The target was the molybdopterin synthase sulfur carrier subunit from Euryarchaeota.

Target sequence: MSVKIRFFARFRELLGTDVLATPAPGMTLSGLVKDVAGENKEGYDAIFDEQGAFREFVILMRNTKRVDTADAEKILVTDGDEVAVFPPVAGG

Starting nanobody, numbered sequentially along the chain: QLQLVESGGGLVQAGGSMRLSCAASRNITNYFVGWHRQAPGKQRELVAKIGERVILQADSVKGRFTISRDNTKNTVYLQMNSLKVEDTAVYYCAANGYLSSQLYWGQGTQVTVSS

Structure prediction before any mutation:
């Protein structure tokens, strides 16, 4: 199984843009992003808070469709998925 | 505190195969362990890394390189098939823990692919 994960803007600077991942069976969307980002502590901390939840206004996309980050732990990744993670847009 | 020793490099013809090994001085189950490579005049780049629940790899080696781990020997292997001249580089074993900023490096092993 292969899943592409793309990080944008500040996340891209911390984690890179072309990460191909082979997750263990049963991996959730949030679990995958956590495991990939956890390779770099600064990148993980930019995306997730101290409770391991996505930070407010982080944008998560799966196969060009936005996913509510609250649902990401309930969604299983599948072969060929493309996941994109964007930081919040600064106000103003 | 974590020592990594690479072996298996050398000279090989294009289209050939080679297997690299990285032996760790302690248990690596909780670590990301894998290889980066650096060709002359280029920046060091990730080749492949194996973590507890995920394998990460560069798109350029997809389908040609396979990373695996034997936790009983604290060793990670990189099987390199269909080698190309562009794969010529020094390959460095590297390891880090989940959510860790501390990176450990091996000494590097030269891989040279001739046409």

All structures and effects described here were predicted by computation, and none was checked by experiment.

The first candidate changed Y to T at position 98, in the binder's CDR3. The tyrosine had rested against target K34 and G38 and hydrogen-bonded to the K34 backbone. Predicted affinity fell, so the starting nanobody remained the parent sequence, the best design so far. Threonine made no lasting contact and the binder shifted, suggesting that the ring's reach had helped position the loop.

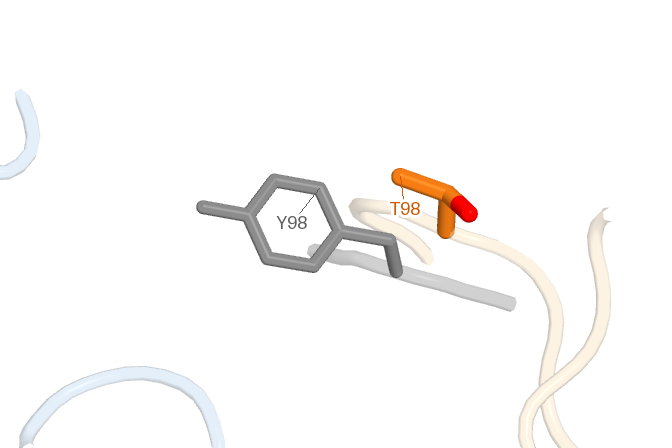
Y to T at position 98, with the parent overlaid on the new pose, the old side chain gray and the new one orange; target residues, blue in other close-ups, are too distant to appear. The close-ups each come from a single predicted structure, whose polar contacts are dashed; the text counts only contacts that most of the models share.

Next came R to P at position 53, in CDR2, where arginine formed a salt bridge with target D35 and a backbone hydrogen bond with target A24. The predicted loss was large, and the mutation was dropped. The binder could not be placed reliably. Proline lacks both the charge and a backbone NH, and its ring may also have distorted the loop.

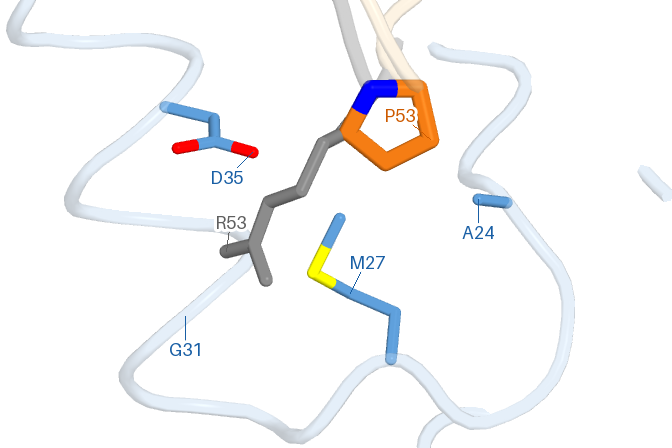
R to P at position 53, overlaid on the parent's pose beside target A24, M27, G31 and D35.

In CDR1, F to D at position 32 replaced a ring that lay against target E39. This candidate was predicted to bind much more weakly and was discarded. Aspartate found no steady partner, and binder N96 and Y98 lost their hydrogen bonds to the target backbone. A negative charge was probably unwelcome near the target's acidic D35 and E39.

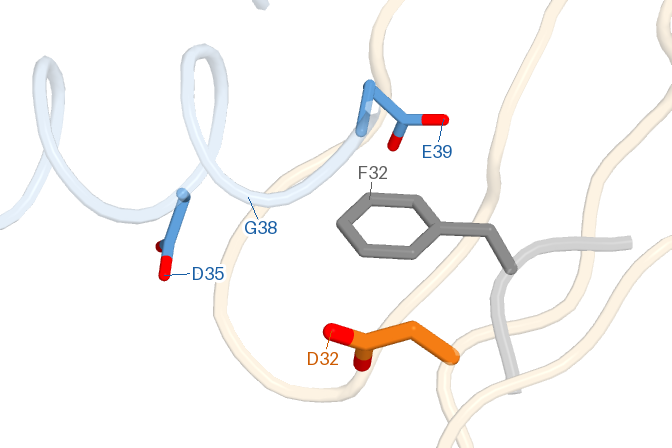
F to D at position 32, with target D35, G38 and E39.

R to L at position 53 again removed the arginine that engaged target A24 and D35. The result was expected to be a weaker binder, and the parent sequence stood. The binder shifted: L53 bonded to the backbone of target T22 instead of A24, and binder I55 moved from target T22 to L20. The pairing had apparently slipped by two residues, perhaps because arginine had helped set its register.

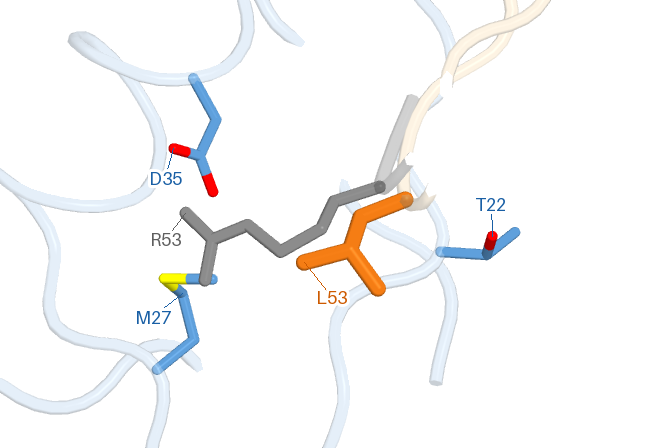
R to L at position 53, with the parent overlaid on the new pose beside target T22, M27 and D35.

K to H at position 49 altered a CDR2 lysine that formed a salt bridge with target E39. Predicted affinity fell sharply, so lysine stayed. Histidine still touched E39 and hydrogen-bonded to it, but the salt bridge was gone. Since histidine is mostly uncharged at neutral pH, positive charge was probably what mattered here.

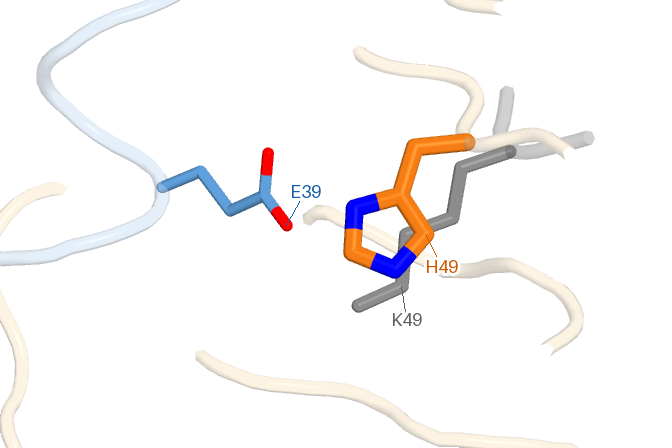
K to H at position 49, with target E39.

The binder's valine nestled against target A21 and P23 was changed next, V to Q at position 54. A large predicted loss ruled this out. No reliable binding arrangement emerged, leaving the cause uncertain, though a longer, polar side chain plausibly suited this small nonpolar patch poorly.

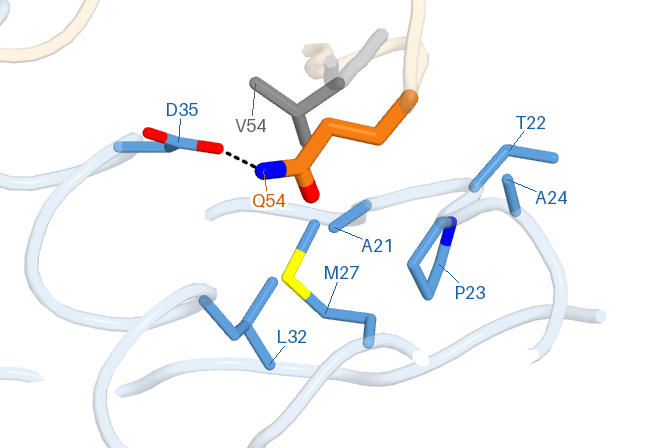
V to Q at position 54, with target residues including A21, P23, L32 and D35.

L to F at position 99 replaced a CDR3 leucine that touched target G38 and Y44 and shared a backbone hydrogen bond with G38. The candidate was predicted to bind more weakly and was set aside. Phenylalanine held no stable contact, and neighboring binder Y98 lost its contact with G38. The rigid ring may have fitted poorly against the target's helical surface.

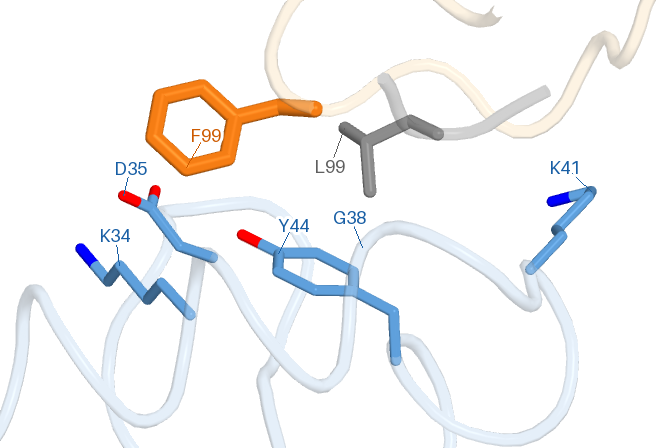
L to F at position 99, with target K34, D35, G38, K41 and Y44.

A to W at position 58 enlarged a CDR2 residue that only grazed target L20. Predicted affinity was about the same, and the parent sequence was retained. Tryptophan reached target V19, while binder K62 lost contact with target L20, so the gains and losses may have canceled.

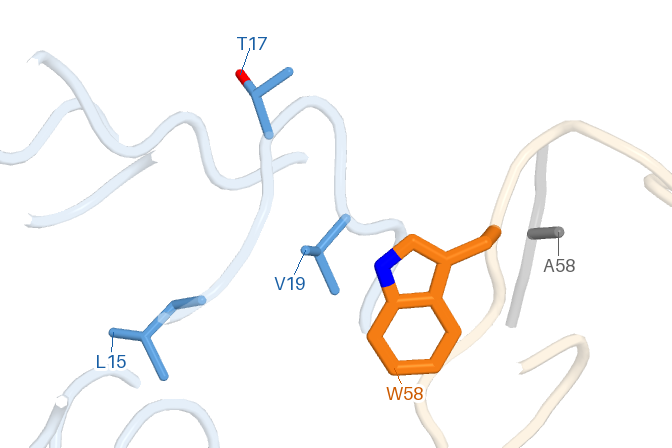
A to W at position 58, with target L15, T17 and V19.

The same alanine, at the fringe of target L20, then underwent a smaller mutation, A to V at position 58. There was no appreciable predicted gain or loss, and alanine stayed. Valine made no persistent contact. With such different sizes tolerated, this position seemed to contribute little.

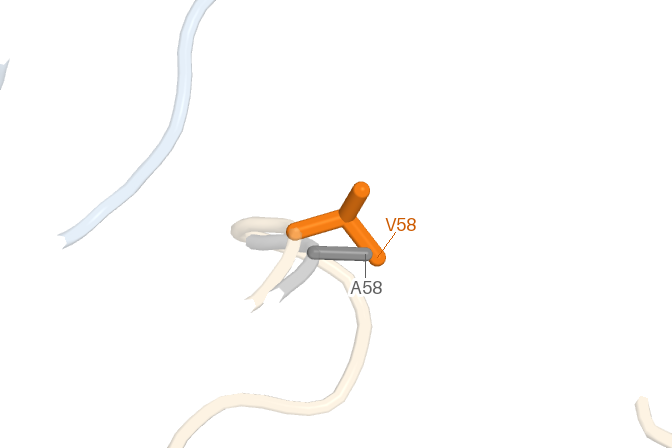
A to V at position 58, with no target residue near enough to be drawn.

S to M at position 101 lengthened a CDR3 side chain that just brushed target K41. The candidate was expected to bind about as tightly as the parent sequence and was not adopted. Methionine lay against target G38, K41 and Y44, while contacts were traded elsewhere, including the loss of binder V54's contact with target A21. That rearrangement may have offset the added packing.

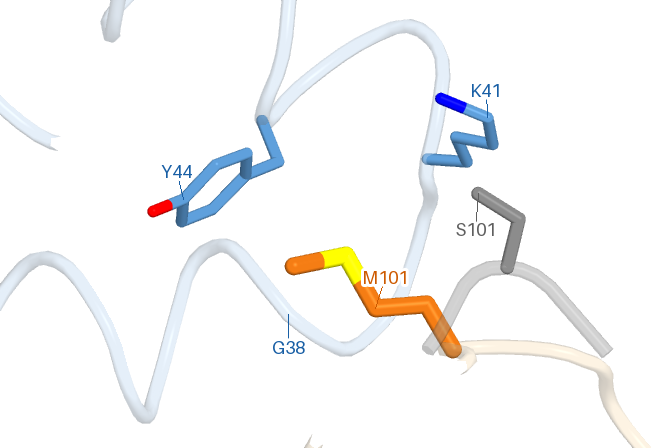
S to M at position 101, with the parent overlaid on the new pose beside target G38, K41 and Y44.

F to N at position 32 swapped the ring beside target E39 for a neutral amide. Predicted affinity fell steeply, and the mutation was rejected. Like aspartate, asparagine kept no steady contact, and binder N96 and Y98 again lost their bonds to the target backbone. Repulsion alone could therefore not explain both results; these short side chains probably gave up the ring's contact without supplying another.

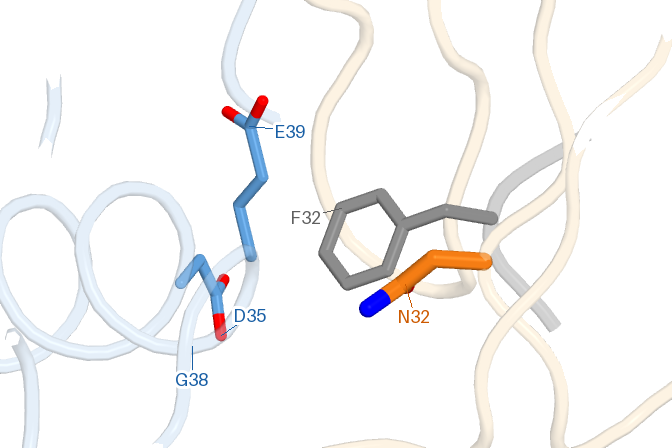
F to N at position 32, with target D35, G38 and E39.

With L to N at position 99, a polar residue replaced the leucine that met target G38 and Y44. Predicted affinity hardly moved, leaving the parent sequence in place. Asparagine preserved the backbone bond to G38 and the contact with Y44. Compared with phenylalanine, this suggested that a compact shape mattered more here than hydrophobicity.

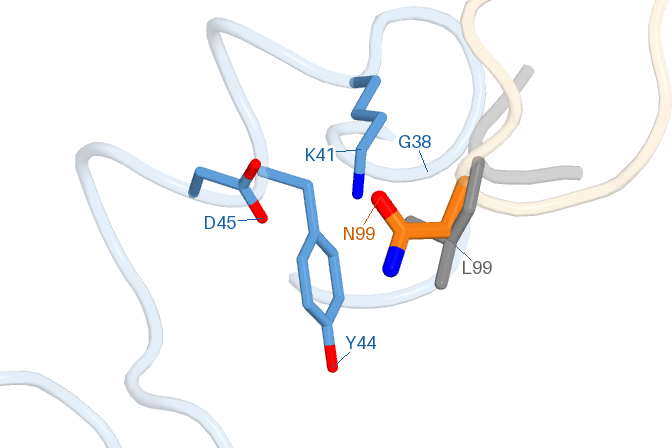
L to N at position 99, with target G38, K41, Y44 and D45.

N to S at position 96 shortened a CDR3 residue hydrogen-bonded to the backbone of target E39. This candidate was predicted to bind about equally well and was not carried forward. Serine scarcely reached E39, implying that the hydrogen bond was dispensable.

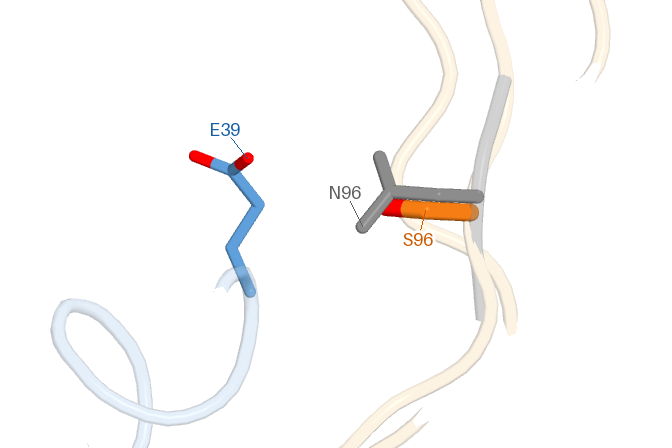
N to S at position 96, with target E39.

V to I at position 54 added one carbon to the side chain against target A21 and P23. Predicted affinity stayed roughly level, and valine was kept. Isoleucine maintained both contacts and also touched target D35. Unlike glutamine, it preserved the branched, nonpolar character that this patch seemed to prefer.

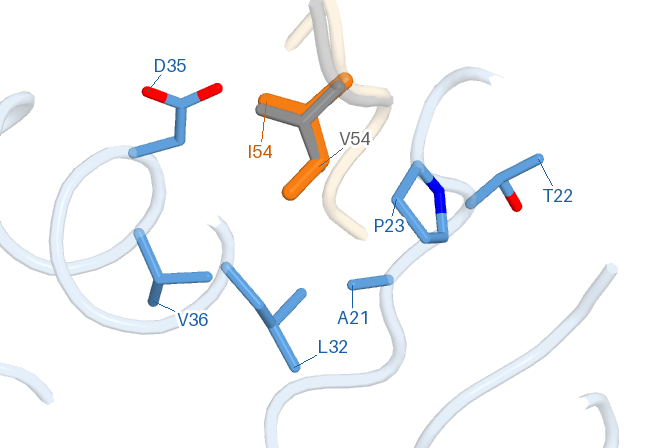
V to I at position 54, with target residues including A21, P23 and D35.

F to R at position 32 exchanged the ring against target E39 for a long, positively charged side chain. The predicted gain was large, and this candidate became the parent sequence. Arginine formed salt bridges with target D35 and E39 and hydrogen-bonded to the D35 backbone, although binder R53 lost its own salt bridge to D35. Reach and complementary charge together probably supplied what aspartate and asparagine could not.

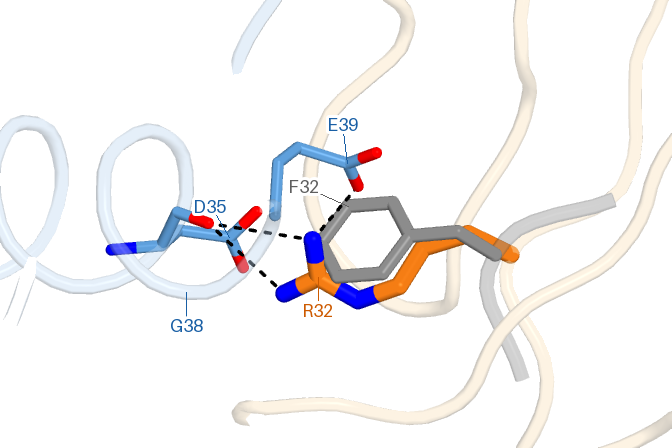
F to R at position 32, with target D35, G38 and E39.

On this R32 background, L to W at position 56 enlarged a CDR2 leucine seated against target V19, A21 and E39. The candidate was expected to be a much weaker binder, so leucine remained. No dependable placement was found. Tryptophan may have been too bulky for the space between the target's strand and helix.

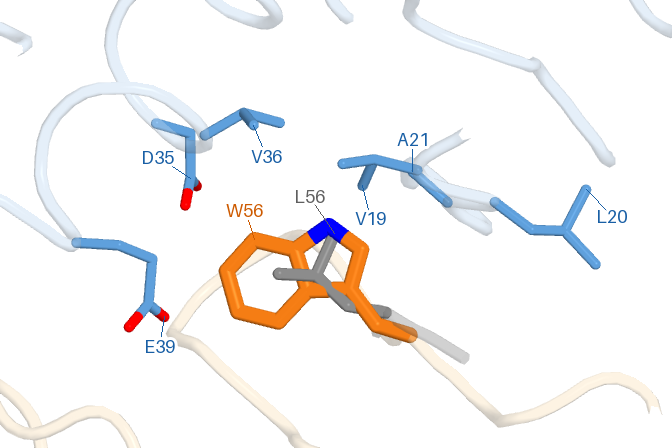
L to W at position 56, with target residues including V19, A21, V36 and E39.

L to Y at position 99 replaced the leucine that, in this parent sequence, touched target Y44 and bonded to the backbone of target G38. A large predicted loss followed, and the mutation was discarded. Tyrosine had no lasting contact, and binder Y98 again came away from G38. The parallel with phenylalanine suggested that aromatic rings fitted poorly here.

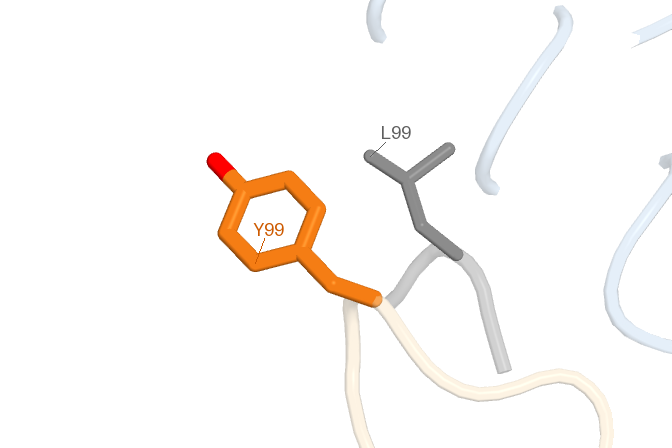
L to Y at position 99, with the parent overlaid on the new pose and no target residue close enough to show.

Q to L at position 57 changed a CDR2 glutamine that lay against target L20 and shared a backbone hydrogen bond with it. The candidate was predicted to bind far more weakly, and glutamine stayed. Leucine kept the bond but lost the packing, while binder Y98 regained its bond to the target K34 backbone. These modest changes did not explain so large an effect.

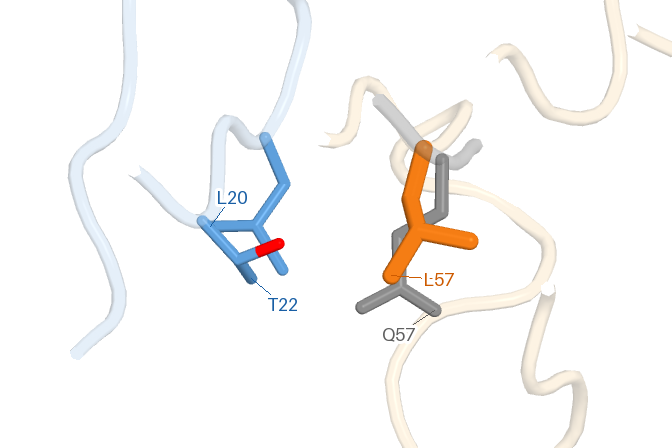
Q to L at position 57, with target L20 and T22.

R to K at position 32 substituted another positive residue for the arginine bridging target D35 and E39. Predicted affinity rose, and lysine entered the parent sequence. It retained both salt bridges and the bond to the D35 backbone. In the binder's framework, H36 gained a hydrogen bond to target E39 and L46 met target V19, although some packing was lost elsewhere. Lysine's slimmer tip may have let the framework settle closer.

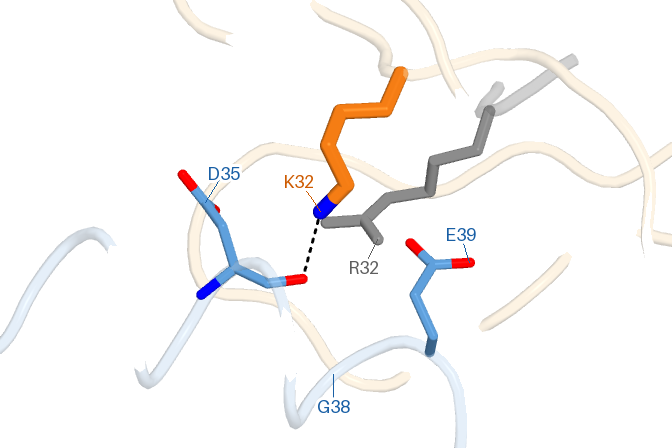
R to K at position 32, with target D35, G38 and E39.

That candidate was the best overall. It differed from the start only by F to K at position 32, yet was predicted to bind far more tightly.

Final sequence: QLQLVESGGGLVQAGGSMRLSCAASRNITNYKVGWHRQAPGKQRELVAKIGERVILQADSVKGRFTISRDNTKNTVYLQMNSLKVEDTAVYYCAANGYLSSQLYWGQGTQVTVSS

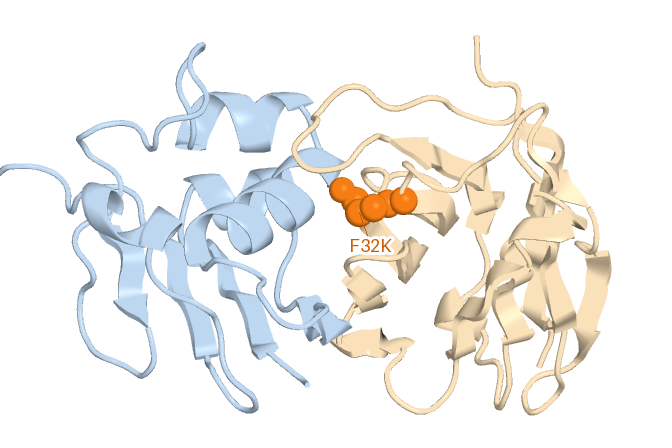
The whole final complex, with the target pale blue, the binder pale orange and the side chain from F to K at position 32 shown as orange spheres.

Above all, the predictions favored positive charge facing the target's acidic helix: lysine, or less favorably arginine, at binder position 32 to bridge target D35 and E39, and lysine at 49 beside E39. They also favored a CDR2 backbone paired along the target's exposed strand, with binder R53, I55 and Q57 bonded to target A24, T22 and L20. Between those bonds, medium-sized nonpolar side chains suited the surface around target V19, A21 and P23: valine or isoleucine at binder position 54, and leucine at 56. In CDR3, tyrosine was preferred to threonine at 98, and leucine or asparagine served at 99, although this loop's contacts had rearranged in the final complex.

The changes to avoid, on these predictions, were short polar or acidic residues at binder position 32, histidine at 49, proline or leucine at 53, glutamine at 54, leucine at 57, and aromatic bulk at 56 or 99. Binder positions 58, 96 and 101 tolerated the mutations tried but offered no predicted gain, even where new contacts formed.